Side-chain replacements in a minibinder against peptide deformylase

The target was bacterial peptide deformylase: MKLLELDIPVEYRWLYERTDDGIVKYPDPVLRKRARPVSRMTPDLHALIEHMLTTMRRAQGIGLAAPQVGVLLRVIIIEAPEQPVRVVINPQILERSSEQVIGMEGCLSLPGLYGDVKRPEAILLRGLNKHGKPIQLQLKGIEARIAQHEIDHLDGILFTDRVIPETLHWDVPDEGEQDEL

The starting design was a minibinder of 94 residues: SEEEERRREVRREIERYIERIETHLENIEANFNDLSKMQEELSEAIRLFNRLRRRLREYLRRGEISLEEARRYLRKARRLLREAFRVVGPYMRI

The predicted pose of the binder on its target:
Amino acid sequence: MKLLELDIPVEYRWLYERTDDGIVKYPDPVLRKRARPVSRMTPDLHALIEHMLTTMRRAQGIGLAAPQVGVLLRVIIIEAPEQPVRVVINPQILERSSEQVIGMEGCLSLPGLYGDVKRPEAILLRGLNKHGKPIQLQLKGIEARIAQHEIDHLDGILFTDRVIPETLHWDVPDEGEQDEL
Amino acid sequence: SEEEERRREVRREIERYIERIETHLENIEANFNDLSKMQEELSEAIRLFNRLRRRLREYLRRGEISLEEARRYLRKARRLLREAFRVVGPYMRI
């Protein structure tokens, strides 16, 4: 697997060095590994899901994959604004729309970095819910985008691997007086 | 003087950048129900901010603006962009 190298500006380095938010940061190798399927519903799996939910919400995220908390299991969370939370275990995309849309993405494991990614507008997703029961979800728009982004994490793929290169940019930090002039 | 006129011209150009960034923020707020439009406007504002930063560096090197003035303008533009990110950001933190 090819590792993408980023030159992290000095004003953003602290976000990549912090560990108090519980989120694995680029360039940690775990983000590039393939996660394995969940084979059993266990108390440890339930604890992982609860930890992921808490971690994501504290970081004000709208999606998370288990590798982002250091666990190589195929578990994702989708919590788009104004939508119910969805926990999907062993997610599999069964169908992708031919229609594709460009949308801006960021990632909790790449704080401060954003860029435009072209993805199918809609997907048919299957997996297990948090209780281990089979589910199928017809996802569109932002929920489809989140799901595809999080499933990529399970395959060691970062949004920067798919980004339209000229659109990749850093956000503006709150304390920008130290900006290079 | 020629120097004073050049400095006023530089300030006018800087203010045009800031006004354009502010217009993008206004468009974000006016299109709150259209994520695609909000993201497009944010992308343009970011490009303008980065271009403004490059122009400020250039003017500073040529002595056409003071460091204090350049920082003040950059801070003003940054506040506008920060507000734009505050509005759109919840839809992008995947």

All structures, and the effect of every replacement, were inferred from computed predictions rather than measured.

Trial 1 made L42F/R82Y in the starting design, which served as the first reference. Binder L42, in helix 2, rested against target M104, while R82, in helix 3, formed a salt bridge with target D174. Once both replacements were in the sequence, predicted affinity was lower, and they were dropped. The variant could not be placed reliably on the target. Either crowding by the larger ring at 42 or loss of the salt bridge could have been responsible.

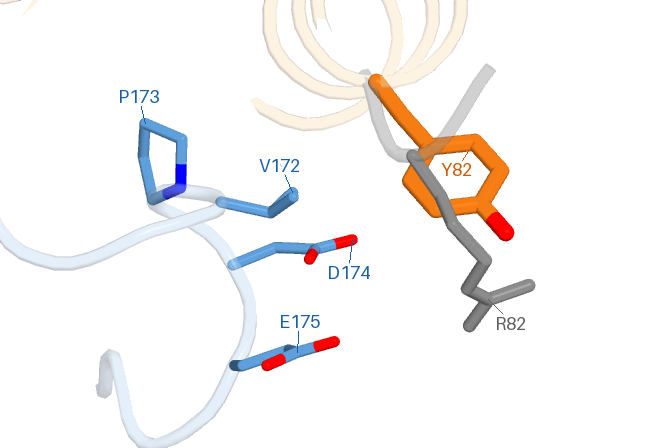
Binder R82Y beside target V172, P173, D174 and E175, with the old side chain gray, the new one orange and target residues blue. Each close-up shows one of several predicted models, with close polar atoms joined by dashes; a bond that most other predictions lack is treated as absent in the text.

Trial 2, L35G/R82E, changed the same arginine along with a helix 2 leucine that touched target I142. Modelled binding deteriorated, and the reference stayed. No dependable bound structure emerged. Glycine removes a hydrophobic side chain and tends to loosen helices, and glutamate might repel target D174, but the two effects were not separated.

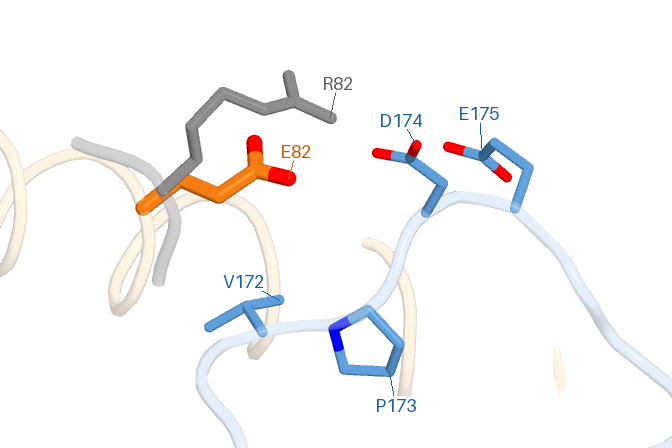
Binder R82E beside target V172, P173, D174 and E175.

Trial 3, Y91M, replaced a helix 3 tyrosine that lay against target P81 and I142. With methionine, the binder was expected to bind less avidly, so tyrosine stayed. The new contacts were uncertain, but a flexible chain may have fitted this surface less well than the ring.

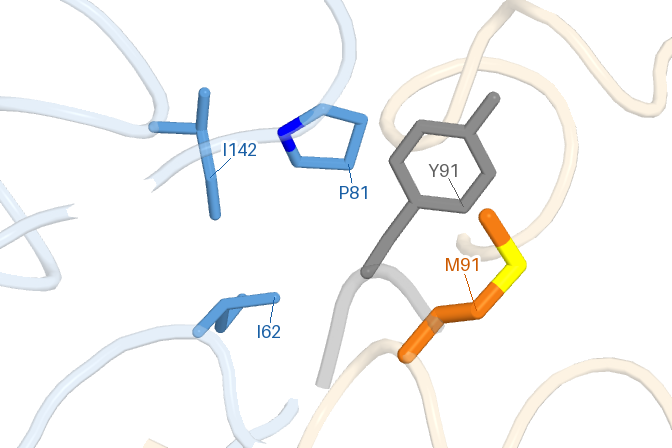
Binder Y91M with target I62, P81 and I142.

Trial 4, Y91E, put an acid in place of the same ring. Predicted affinity was far lower, and the replacement was discarded. Although the variant had no trustworthy placement, a charge was probably harder than methionine to accommodate beside the target's nonpolar P81 and I142.

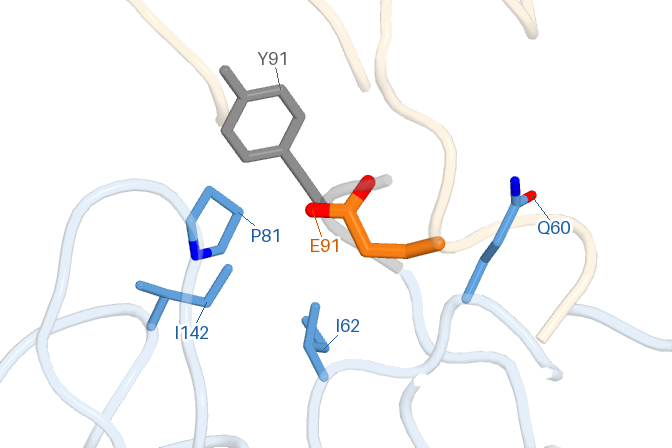
Binder Y91E, laid onto the earlier design's pose, with target Q60, I62, P81 and I142.

Trial 5 was R78K/I94R. Binder R78, in helix 3, touched target V172. The terminal I94 nestled among target I62, E105, R145, I146 and H149, with a backbone hydrogen bond to target G106. Computed binding deteriorated sharply, and neither replacement was kept. The bound arrangement was unresolved. Since lysine preserves the charge at 78, the likelier cause was arginine entering a partly hydrophobic site near target R145, though it was not tested alone.

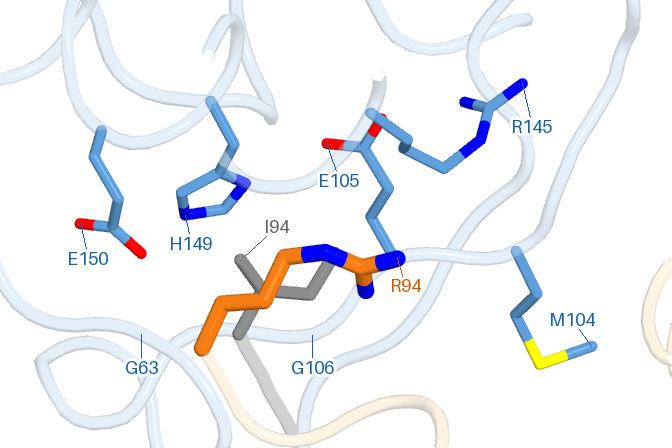
Binder I94R among target residues including E105, G106, R145 and H149.

Trial 6, S43R, replaced a helix 2 serine that only grazed target M104 and D116. With arginine, the binder was predicted to bind more avidly, and this design became the reference. R43 lay against target M104 and formed a salt bridge with D116, while binder R93 gained a hydrogen bond to the backbone of target Q60. Arginine's length probably let it cover the methionine and reach an acid that serine could hardly engage.

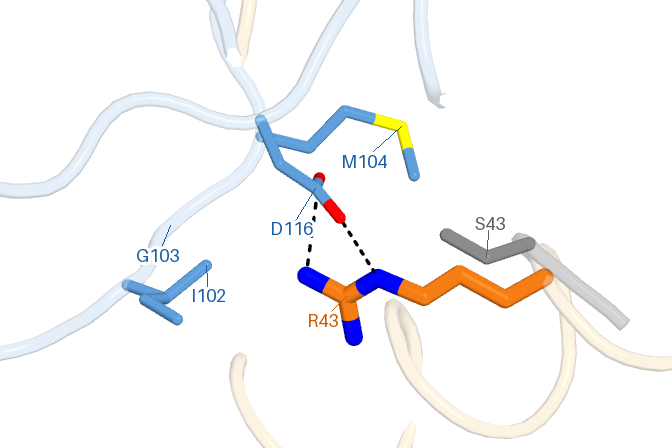
Binder S43R with target I102, G103, M104 and D116.

Trial 7, E19R, reversed a charge in helix 1, at a position with no lasting target contact. Predicted affinity was essentially unchanged, and the replacement was not retained. Binder R43 gained some packing against target D116, but R19 itself stayed clear of the target, which probably explained the indifference.

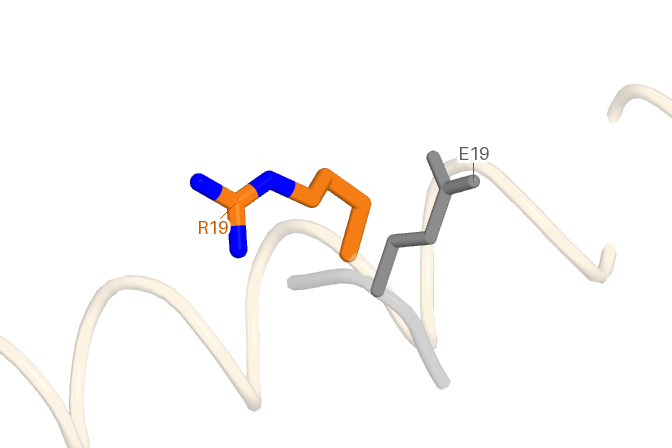
Binder E19R, with no target residue near enough to draw.

Trial 8 was Y91L/I94M. In the reference, binder Y91 touched target P81, and I94 occupied the site lined by target I62, E105, R145, I146 and H149. Modelled binding improved, and both replacements joined S43R in the reference. L91 still touched P81. M94 kept all of isoleucine's partners and added a backbone hydrogen bond with target L108, although the bond from binder R93 to target Q60 disappeared. Unbranched methionine may have let the terminus settle more favorably, and compact leucine may have suited position 91 better than methionine had. Neither could be credited alone.

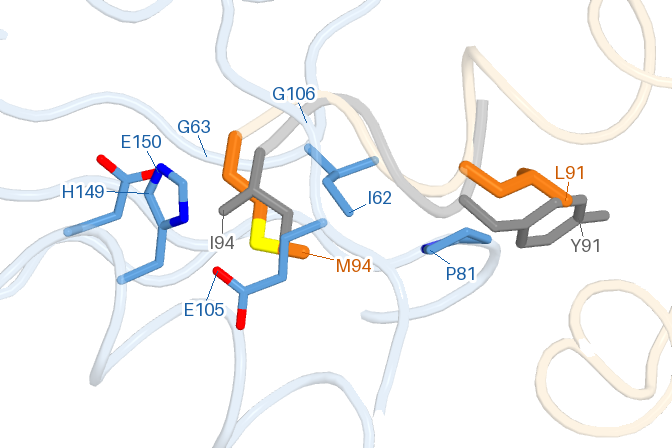
Binder Y91L/I94M with target residues including I62, P81, E105, G106 and H149.

Trial 9 made R82Y by itself, replacing an arginine that touched target V172 and paired with D174. With tyrosine, the binder was expected to bind much as before, and the reference stood. The ring lay against target P173 and D174, and binder R75 gained a salt bridge with target D179, perhaps offsetting the lost one. This pointed toward L42F as the liability in trial 1, although the surrounding sequence had since changed.

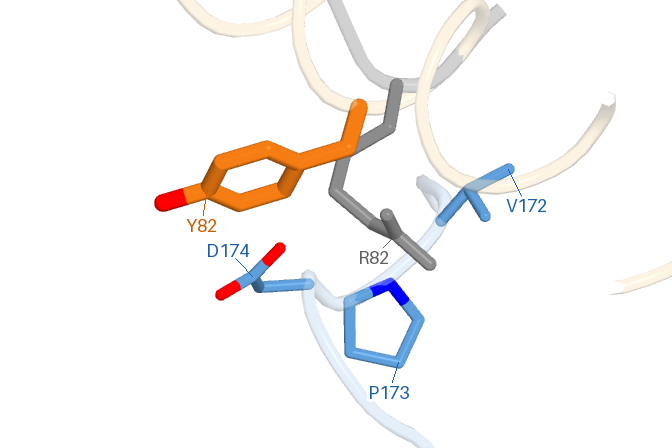
Binder R82Y with target V172, P173 and D174.

Trial 10, R43Y, replaced the arginine that leaned on target D116 and paired with its charge. Once tyrosine was in the sequence, predicted affinity was far lower, so arginine stayed. The new contacts could not be assigned with confidence. A rigid, neutral ring cannot form the salt bridge, and it may also have been too bulky here.

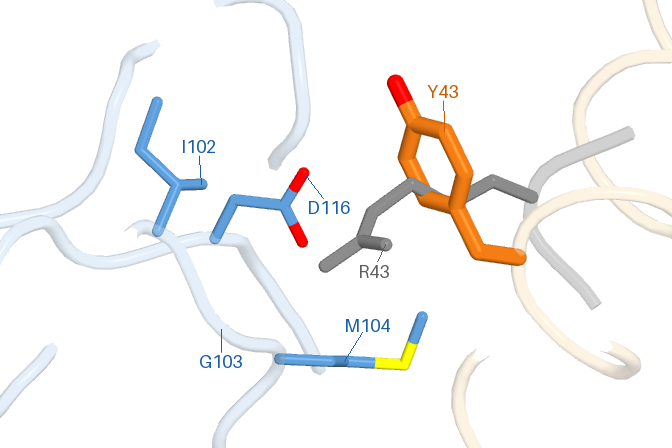
Binder R43Y with target I102, G103, M104 and D116.

Trial 11, R78V, shortened a side chain that touched target V172 and E177. Computed binding remained comparable, and the reference kept arginine. Valine touched target E175 instead, suggesting that the target's acidic tail offered alternative contacts of similar value.

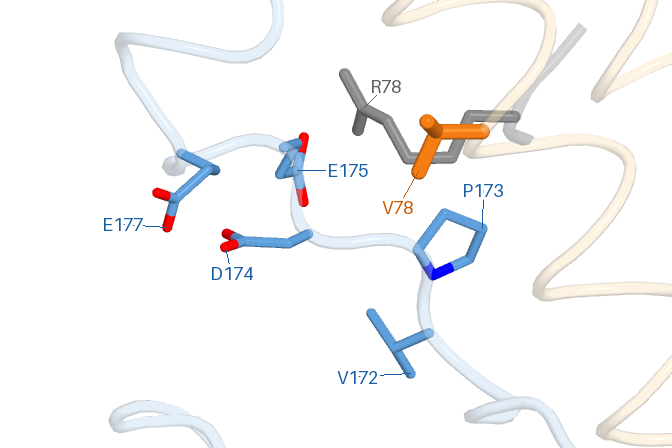
Binder R78V with target V172, P173, D174, E175 and E177.

Trial 12 was L42M/M92R. Both original binder residues lay against target M104, and M92, at the end of helix 3, also touched target Y114 and shared a backbone hydrogen bond with G106. With this pair, the binder was predicted to bind far less avidly, and both were dropped. No reliable complex was obtained. Burying a charge against M104 and Y114 was a plausible cause, but a contribution from L42M could not be excluded.

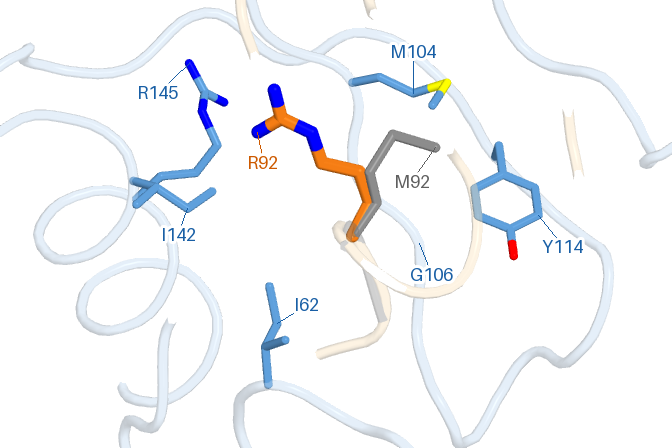
Binder M92R with target residues including M104, G106, Y114 and R145.

Trial 13, P90N, replaced a helix 3 proline that only brushed target Q60 and I62. Predicted affinity was lower, and proline stayed. Asparagine made the same marginal contacts, so these did not explain the result. Proline's constrained backbone may have helped orient the binder's last residues.

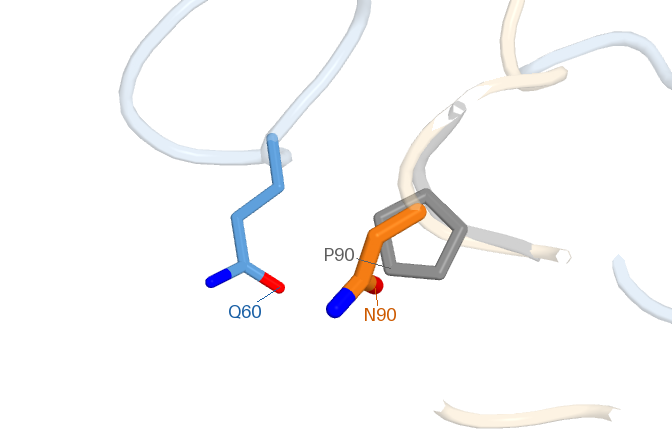
Binder P90N beside target Q60.

Trial 14 was Q39L/R43N, both in helix 2. Binder Q39 touched target M104 and hydrogen-bonded to its backbone, while R43 paired with target D116. Modelled binding deteriorated greatly, and the pair was discarded. L39 only skimmed target I142, and N43 had no consistent partner. Other contacts shifted as well: binder I46 lost target H169, and binder F85 moved from target Y114 to M104. Losing both polar anchors probably let the binder slip, though the share of each was unknown.

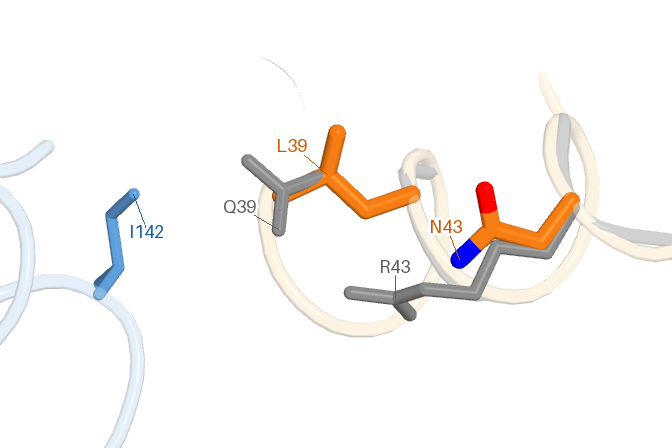
Binder Q39L/R43N near target I142, with the old binder laid onto the new pose.

Trial 15, F85Y, added a hydroxyl to a helix 3 ring that rested against target Y114, H169, D171 and V172. With tyrosine, the binder was expected to bind more avidly, and this design became the reference. Y85 stayed against Y114, D171 and V172 and formed a hydrogen bond with H169. The hydroxyl probably supplied a polar interaction at little cost to the ring's fit.

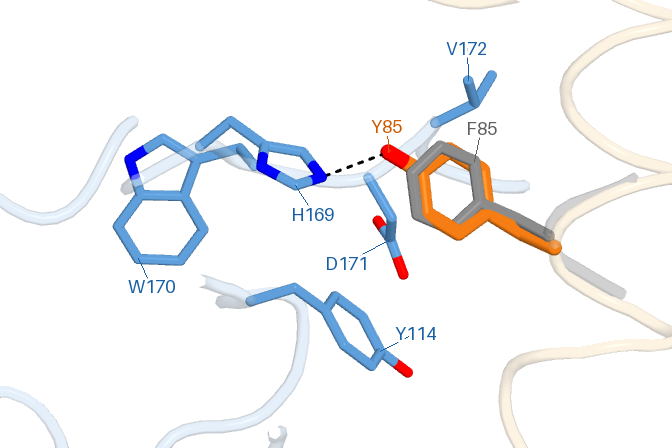
Binder F85Y with target Y114, H169, W170, D171 and V172.

The best design overall carried S43R/F85Y/Y91L/I94M. Its interface was modelled with confidence, and its predicted binding was far better than that of the starting design.

Its sequence was: SEEEERRREVRREIERYIERIETHLENIEANFNDLSKMQEELREAIRLFNRLRRRLREYLRRGEISLEEARRYLRKARRLLREAYRVVGPLMRM

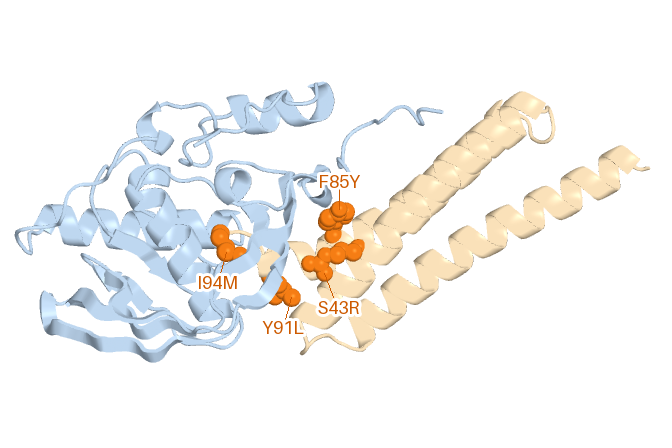
The whole final complex, with the target pale blue, the binder pale orange and the side chains of S43R/F85Y/Y91L/I94M as orange spheres.

Taken together, the predictions favored a binder whose residues 92 to 94 made backbone hydrogen bonds with target I62, G106 and L108, supported by hydrophobic side chains. These were leucine at 91 against target P81, methionine at 92 against target M104 and Y114, and methionine at 94 near target I62, I146 and H149, with the choices at 91 and 94 supported only as a pair. On helix 2, they favored arginine at 43 to reach target D116, with binder Q39 and L42 retained against target M104. On helix 3, they favored tyrosine at 85 to hydrogen-bond with target H169, and proline over asparagine at 90.

Binder positions 19, 78 and 82 each tolerated a replacement without predicted gain. The changes to avoid, by these predictions, were an acid or methionine at 91 and loss of the arginine at 43. Paired replacements also cautioned, less conclusively, against arginine at 92 or 94, phenylalanine at 42, leucine at 39 and glycine at 35.